User: How does this antibody Fv sit on its target, a transmembrane 9 superfamily member from Pentapetalae, possibly just one domain of it?

Target: MREPQMCNIMCRVILDKKIAKEIKRKIDDDYRVNMILDNLPLVVPVRRMDQESSFLYQHGYLVGLKGIYAGSKDEKYFINNHLAFTVKYHKDLQTDSARIVGFEVKPFSVKHEYEGTWNDKTRLTTCDPHAKRTVTNSESPQEVEDKKEIIFTYDVEFETVT

Starting design: VH: QVQLVQSGAEVKKTGSSVKVSCKASGYLINFTEIHWVRQAPGQALEWMGHFDPKIGDIKYNDKFKGRVTLTVDRSMSTAYMELSSLRSEDTAMYYCKTGGGDLQYWGQGTMVTVSS VL: DIVMTQSPDSLAVSLGERATINCKSSQSLYKSLIKSSKLTWYQQKPGQPPKLLIYWASNRASGVPDRFSGSGSGTDFTLTISSLQAEDVAVYYCQNDKTLPLTFGQGTKVEIK

Modelled complex:
């Protein structure tokens, strides 16, 4: 049985001006991040139709988005730094074996917070499995600018498909 | 500070449509799910659907059978809920809210009254 | 659809006494990712939108007084107000936050005896 994981910290990056500019360029280009799990491409499920419509799937997730704050004239750039993964599997009732049949993601932008000085044991206040808190929406998305600290996190959960 | 401000009360005839707006402060509308929930007088809350503008995900409660249309105008930081073919039982307070979990923000509500 | 059933429909409690509200779901709300149930409690006062009290069955939302606590898992849940205050007069709702469509209990009105 695969075990779900909540709020794994993947890495921490402090942007410089050059890297921030490059990320902004990729956001302007609608760059999508692709991943492969067990020969399955990463997809984002999108429901375009009401009622009985099937899901539409987009390959990869957008690395970021541009946004305008209400009353502001300046666009700002935000990075999708939290990934909620869903791994779908089919369980064969006869053999009790399982095959991975889907690899899906829901991206989020979140300005992570923590107390004290960063180290390899730091716990985030914005995403902490011990406090039973994960990213479900964002009060404050992660801006892309020079000197910004970006912490990448992910959840993994597993879902059976008949 | 995050705030959801909804449009004013509406009085509508049966068979018409209503479009309720929900303006978000800050960057919230661009990066979180917006849910629509209604409450008929003296009744429990009823979920109508949600829109996640990050990925374009829209989901509706089948109870409304295609009468609900959810949209987001990112440049105006505003979500919209349109309910068509209005019936008297659609008389309710309509709320927008952010998604579930530990932080939730609710609009103040928009009263929609449907009469013949 | 997950049916949420609250009991009692109304409750009169003396100031300072304990109020207990029960909620049952027709299907389990447990999520292994969070090792908890996706059950939410709201407080609603007249003329106001609902206010978040408890998320994931037992976690108090920010700014919610310690007298409010949630318990239970799976299909059976309880909201407890340990010492009822005058400002706690409201209708309380439980919500399935696990499976679409999101569904709410019918509400429990709490009054001062």
């Amino acid at each position: 049985m695969r075990e779900p994981q909540m709020c794994n910290i993947m890495c921490r990056v402090i942007l410089d001006k050059k890297i921030a500019k490059e990320i902004k360029r990729k956001i302007d280009d609608d760059y999508r991040v692709n991943m492969i799990l067990d020969n399955l491409p990463l997809v984002v499920p999108v429901r375009r139709m009401d009622q009985e419509s099937s899901f539409l799937y987009q390959h990869g997730y957008l690395v970021g988005l541009k946004g305008i704050y209400a009353g502001s004239k300046d666009e700002k750039y935000f990075i999708n730094n939290h990934l909620a993964f869903t791994v779908k599997y089919h369980k064969d009732l006869q053999t009790d074996s399982a095959r991975i049949v889907g690899f899906e993601v829901k991206p989020f932008s979140v300005k992570h917070e923590y107390e004290g000085t960063w180290n390899d044991k730091t716990r985030l206040t914005t995403c902490d499995p011990h406090a039973k808190r994960t990213v479900t929406n964002s009060e404050s998305p992660q801006e892309v600018e020079d000197k910004k600290e970006i912490i990448f996190t992910y959840d993994v959960e597993f879902e059976t498909v008949t | 500070q995050v705030q959801l401000v909804q449009s004013g009360a509406e009085v509508k005839k049966t068979g018409s449509s209503v479009k309720v707006s929900c303006k978000a402060s800050g960057y919230l509308i661009n990066f979180t799910e917006i849910h629509w929930v209604r409450q008929a007088p003296g009744q429990a809350l009823e979920w109508m659907g949600h829109f996640d503008p990050k990925i374009g995900d829209i989901k509706y409660n089948d109870k409304f059978k295609g009468r609900v249309t959810l949209t987001v105008d990112r440049s105006m930081s505003t979500a919209y809920m349109e309910l068509s073919s209005l019936r008297s039982e659609d008389t309710a307070m309509y709320y927008c809210k952010t998604g579930g979990g530990d932080l939730q923000y609710w609009g103040q509500g928009t009263m929609v009254t449907v009469s013949s | 659809d997950i049916v949420m059933t609250q009991s009692p429909d109304s409750l009169a409690v003396s100031l300072g006494e304990r109020a207990t509200i029960n909620c049952k779901s027709s299907q389990s709300l447990y999520k292994s990712l969070i090792k908890s149930s996706k059950l939410t409690w709201y407080q609603q006062k007249p003329g106001q939108p609902p206010k978040l009290l408890i998320y994931w069955a037992s976690n108090r939302a920010s700014g919610v007084p310690d007298r409010f606590s949630g318990s239970g898992s799976g299909t059976d849940f309880t909201l407890t107000i340990s010492s009822l205050q005058a400002e706690d007069v409201a209708v309380y709702y439980c919500q399935n936050d696990k499976t679409l469509p999101l569904t709410f209990g019918q509400g429990t009105k709490v009054e001062i005896k």

Model: All structures and outcomes here are computed, so experiments might show something different. Numbering is sequential along each chain; antibody residues carry HC (heavy chain) or LC (light chain), and the rest are the target's.

HC Tyr27 and HC Phe31 lie against the patch around Phe78 and Pro141, while LC Leu33 and LC Trp56 meet Met6. Salt bridges join HC Glu33 and HC Asp52 to Lys106, HC Asp102 to Arg133, and LC Lys31 to Glu157.

User: What happens with serine in place of HC Phe31, histidine in place of HC Leu103, valine in place of LC Tyr55 and tryptophan in place of LC Asn59?

Model: This mutant is predicted to be very damaging and has no reliable pose. Serine probably cannot cover Leu65, Phe78 and Pro141 as phenylalanine does, but any of the four substitutions could contribute.

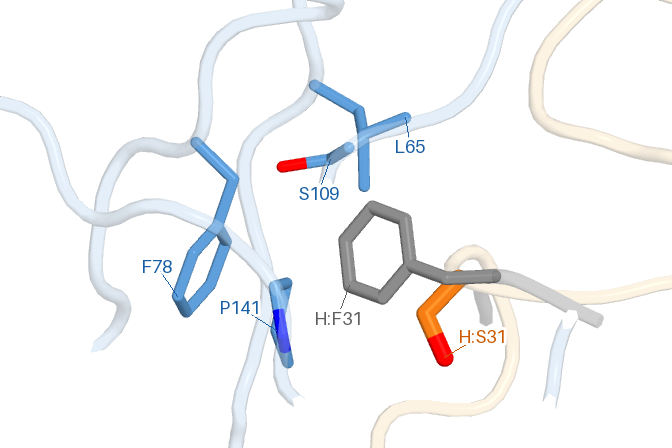
Serine in place of HC Phe31 is shown near Leu65, Phe78 and Pro141, with the old side chain gray, the new one orange and target residues blue. Dashes in these pictures mark polar contacts in a single prediction; the description keeps to bonds found in a majority of the models.

User: And aspartate in place of HC Glu33?

Model: It is far inferior by the score, and its placement is uncertain. The charge is unchanged, so the shorter side chain may struggle to reach Lys106.

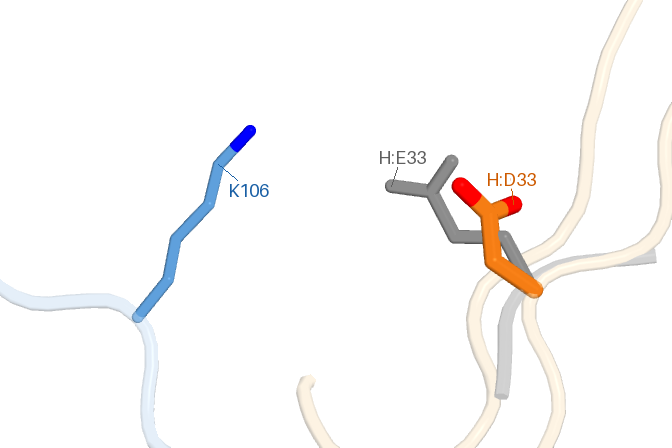
Aspartate in place of HC Glu33 appears beside Lys106.

User: What about glutamate in place of HC Asn30?

Model: The prediction is severely damaging. Asparagine only grazes the stretch from Leu65 to Ile68. A negative charge may be unwelcome there, but without a dependable pose the cause stays open.

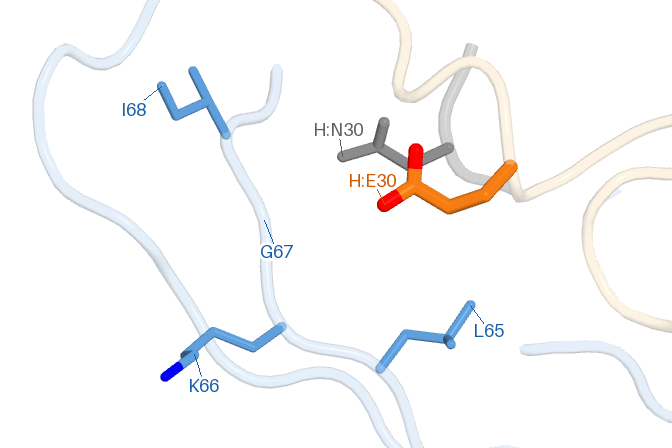
Glutamate in place of HC Asn30 is shown with Leu65 through Ile68.

User: Isoleucine in place of LC Leu33?

Model: By the score it is far inferior, with no convincing binding mode. Leucine fits among Pro4, Gln5, Met6, Asp155 and Glu157, and branching nearer the backbone may spoil that fit.

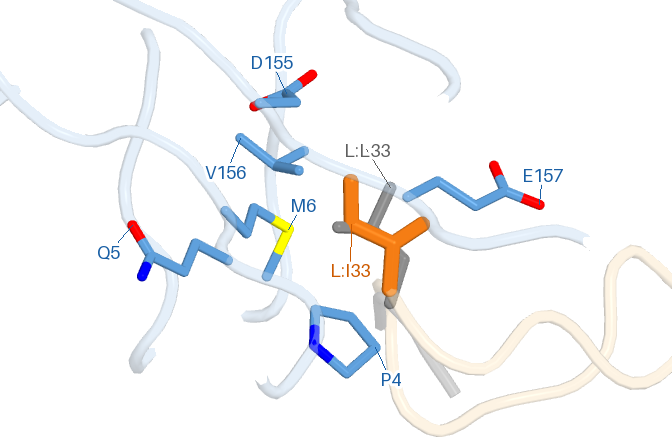
Isoleucine in place of LC Leu33 appears with Pro4, Met6 and Glu157.

User: How about tyrosine in place of each of HC Lys54, HC Ile55 and LC Leu33, plus glycine in place of LC Lys35?

Model: Together they are predicted to be very damaging, so the start remains the running best. The rings might crowd the surfaces around Leu65, Val44 and Met6, though no trustworthy pose shows this.

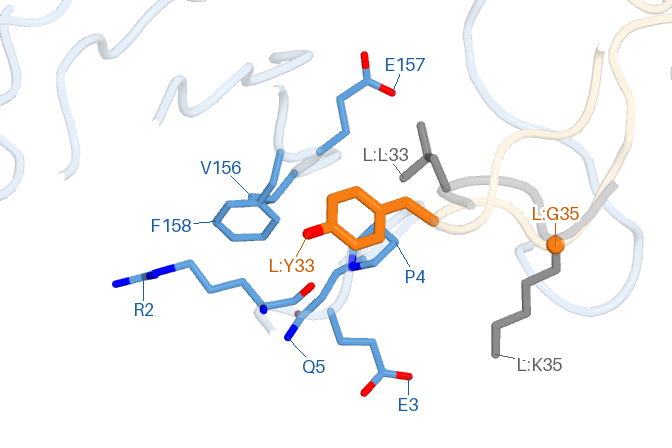
Tyrosine in place of LC Leu33 and glycine in place of LC Lys35 are overlaid on the earlier pose near Pro4 and Glu157.

User: What does isoleucine in place of HC Tyr27 do?

Model: It is predicted to be strongly advantageous and becomes the running best. Tyrosine's broad contact shrinks to a brush with Tyr69, while HC Leu28 settles against Gly67, Ile68 and Tyr69. Removing the ring plausibly lets this neighbour fit, outweighing a lost backbone hydrogen bond from HC Gly100 to Thr136 and lost packing of HC Leu103 against Glu139.

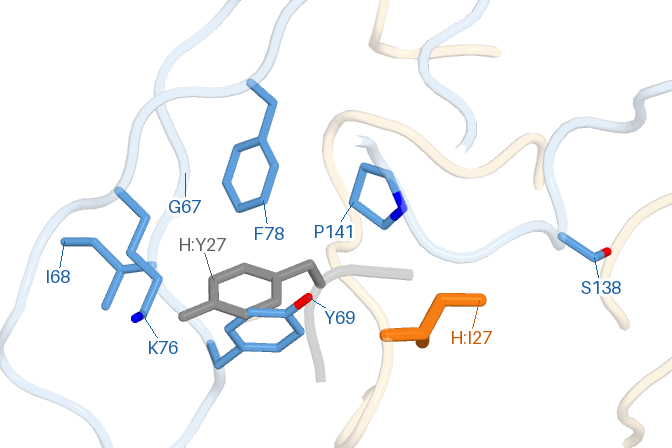
Isoleucine in place of HC Tyr27 is shown with Gly67, Ile68, Tyr69 and Phe78.

User: What about tyrosine in place of HC Phe31, arginine in place of HC Lys54, phenylalanine in place of LC Leu33 and lysine in place of LC Asn59?

Model: That mutant is far inferior to the running best by the score. Tyrosine gains a hydrogen bond to Asn80, and lysine one to the Ala131 backbone. However, arginine brings positive charge close to Lys106, whose salt bridge with HC Glu33 disappears, perhaps costing more than those bonds return.

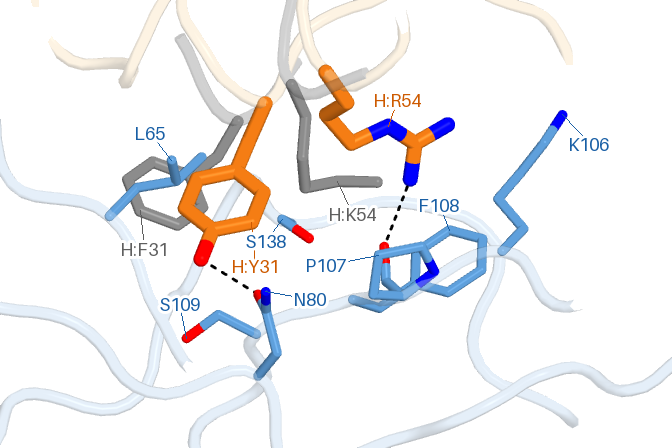
Tyrosine in place of HC Phe31 and arginine in place of HC Lys54 appear with Asn80 and Lys106.

User: And glutamine in place of each of HC Asn30, HC Lys54 and HC Ile58, with valine in place of HC Thr98?

Model: This combination is superior by the score, and all four carry forward. HC Gln30 keeps the hydrogen bond to the Lys66 backbone, HC Gln54 bonds to Asn80 instead of the Pro107 backbone, and HC Gln58 reaches Met49. Nearby, HC Asp57 gains a salt bridge to Arg47, and the HC Ile55 backbone bonds to the target's Gln58. HC Val98 makes no lasting contact. The richer polar network may explain the gain, but no substitution can be credited alone.

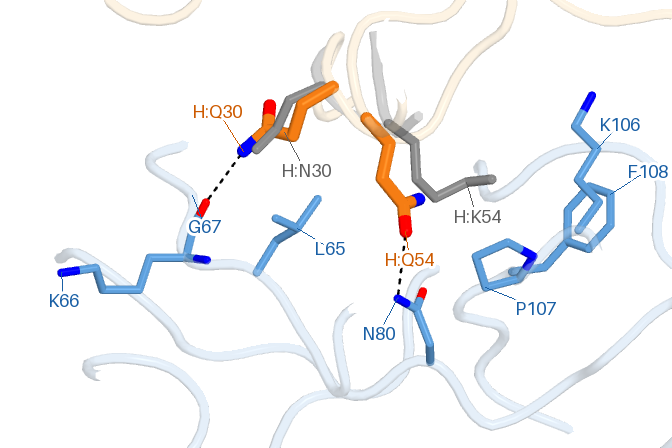
Glutamines in place of HC Lys54 and HC Asn30 are shown with Leu65, Lys66 and Asn80.

User: How about isoleucine in place of HC Leu28, leucine in place of HC Gln30, aspartate in place of HC Phe31 and threonine in place of LC Trp56?

Model: These are predicted to be highly damaging, leaving no credible pose. Leucine's side chain cannot hydrogen-bond to Lys66, and removing two aromatic side chains probably strips packing from Phe78 and Met6.

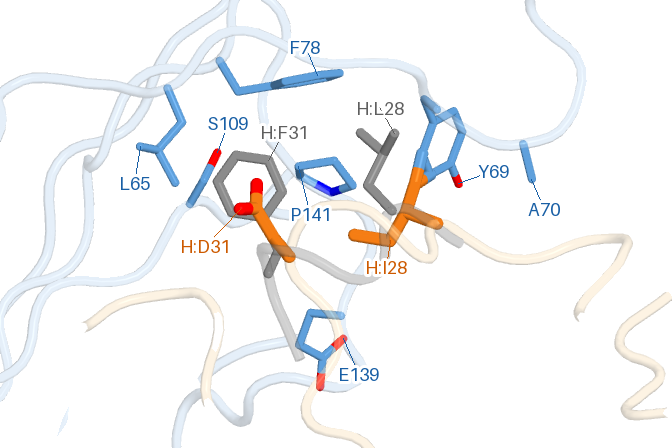
Aspartate in place of HC Phe31 and isoleucine in place of HC Leu28 appear with Leu65, Tyr69 and Phe78.

User: What of tyrosine in place of HC Ile27, asparagine in place of HC Gln30, lysine in place of HC Gln54 and isoleucine in place of HC Gln58?

Model: The result is far inferior by the score and cannot be placed reliably. It restores the starting sequence except for HC Val98, suggesting that valine alone cannot stand in for the remodelled contacts around Tyr69, Asn80 and Met49.

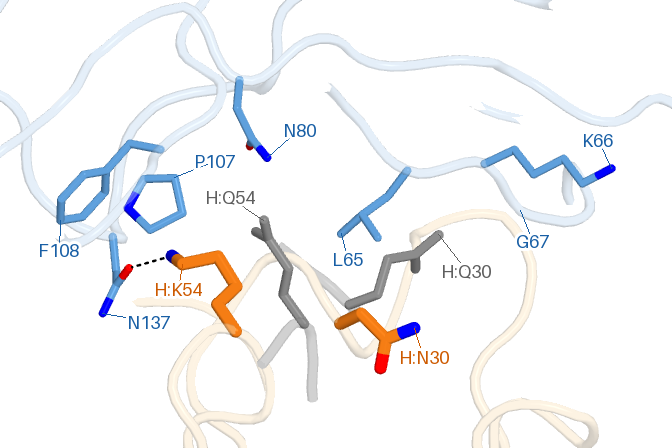
Lysine in place of HC Gln54 and asparagine in place of HC Gln30 are shown with Lys66, Asn80 and Pro107.

User: And tyrosine in place of HC Leu28, phenylalanine in place of HC Gln54, asparagine in place of HC Tyr105 and asparagine in place of LC Ser32?

Model: The predicted effect is very damaging. The pose shifts, and the hydrogen bonds from HC Gln54 to Asn80 and HC Tyr105 to Glu139 vanish. New packing against Pro107 and Pro4 apparently fails to compensate.

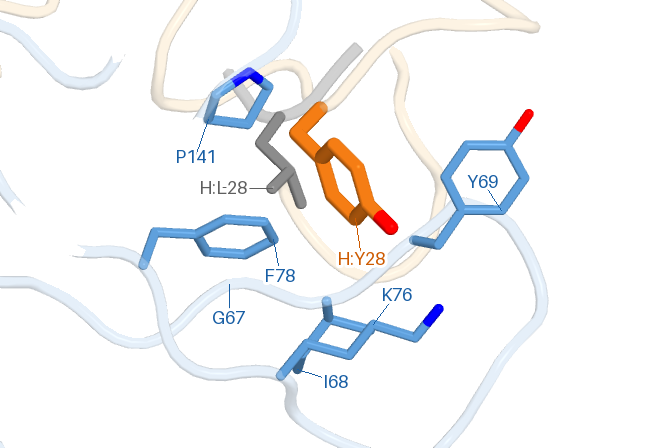
Tyrosine in place of HC Leu28 appears with Ile68, Tyr69, Phe78 and Pro141.

User: What about valine in place of each of HC Gln58, HC Asp102 and LC Lys31, plus phenylalanine in place of LC Leu33?

Model: By the score, this mutant is far inferior. Phenylalanine adds contact with Val156, but the valines give up Met49 packing and the salt bridges to Arg133 and Glu157, probably the larger effect.

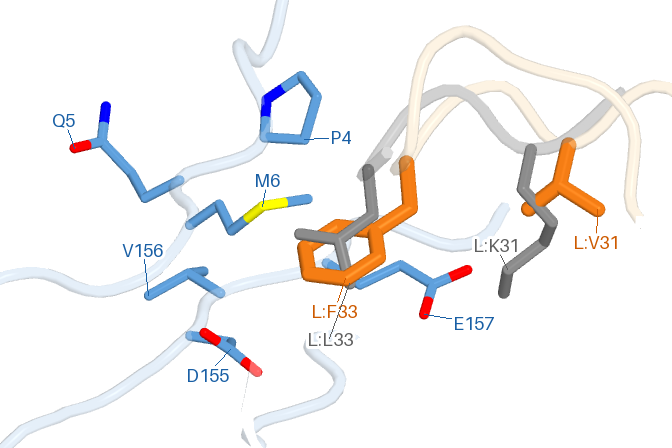
Phenylalanine in place of LC Leu33 and valine in place of LC Lys31 are shown with Met6, Val156 and Glu157.

User: How about tyrosine in place of HC Phe31, glutamine in place of both HC Glu33 and HC Gly56, and asparagine in place of HC Asp57?

Model: They are predicted to be severely damaging, and the pose is unresolved. One possible reason is that neutral amides cannot preserve the salt bridges to Lys106 and Arg47.

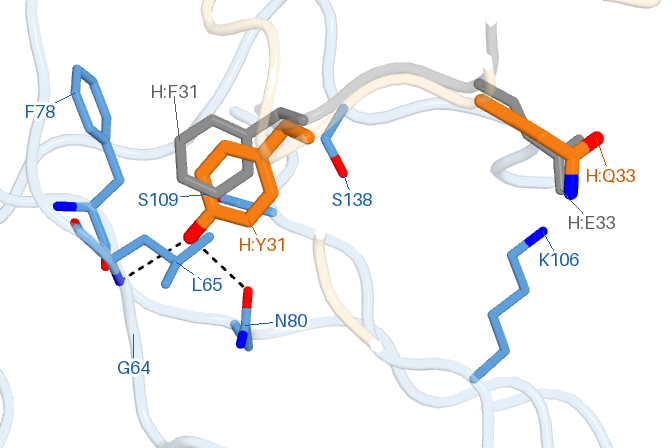
Tyrosine in place of HC Phe31 and glutamine in place of HC Glu33 appear with Phe78, Asn80 and Lys106.

User: And tyrosine in place of HC Ile55 alone?

Model: It is far inferior by the score. The ring keeps Val44 and adds Pro107, but HC Gln54 loses its bond to Asn80, HC Asp57 its salt bridge to Arg47, and HC Phe31 its contact with Ser109. The extra bulk seems to unsettle its neighbours.

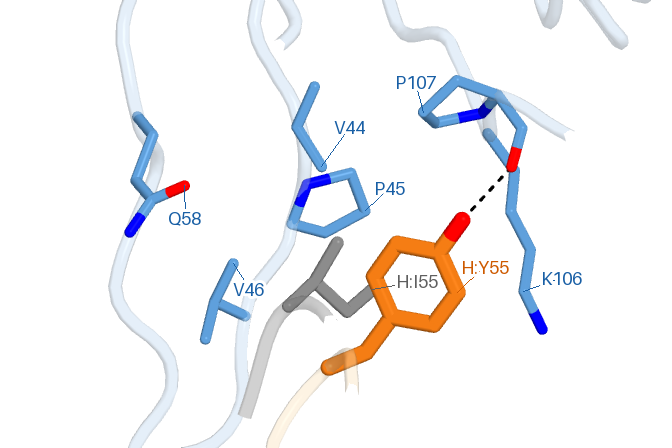
Tyrosine in place of HC Ile55 is shown with Val44, Val46 and Pro107.

User: Which design is best overall?

Model: The one carrying HC Ile27, HC Gln30, HC Gln54, HC Gln58 and HC Val98. It is far superior to the start by the score, with a confidently predicted interface.

Final design: VH: QVQLVQSGAEVKKTGSSVKVSCKASGILIQFTEIHWVRQAPGQALEWMGHFDPQIGDQKYNDKFKGRVTLTVDRSMSTAYMELSSLRSEDTAMYYCKVGGGDLQYWGQGTMVTVSS VL: DIVMTQSPDSLAVSLGERATINCKSSQSLYKSLIKSSKLTWYQQKPGQPPKLLIYWASNRASGVPDRFSGSGSGTDFTLTISSLQAEDVAVYYCQNDKTLPLTFGQGTKVEIK

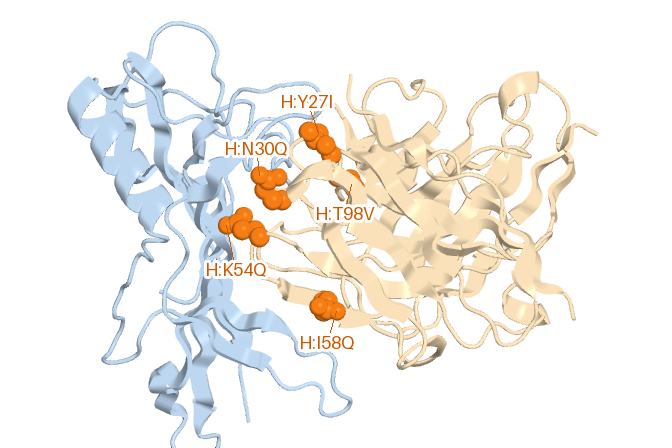
The final complex shows the target in pale blue, the binder in pale orange and side chains changed from the start as orange spheres.

User: What does this target want from a binder?

Model: The predictions favor hydrophobic cover from HC Leu28 and HC Phe31 around Phe78, with isoleucine rather than tyrosine at HC position 27, and from LC Leu33 and LC Trp56 around Met6. They favor keeping complementary charges: HC Glu33 for Lys106, HC Asp57 for Arg47, HC Asp102 for Arg133 and LC Lys31 for Glu157. Hydrogen bonds from HC Gln30, HC Gln54 and HC Tyr105 also appear useful, though these, like most of the charges, change only in groups.

Single substitutions give the clearest predictions of what to avoid: a shorter acid at HC position 33, glutamate at HC position 30, isoleucine at LC position 33 and a bulky tyrosine at HC position 55.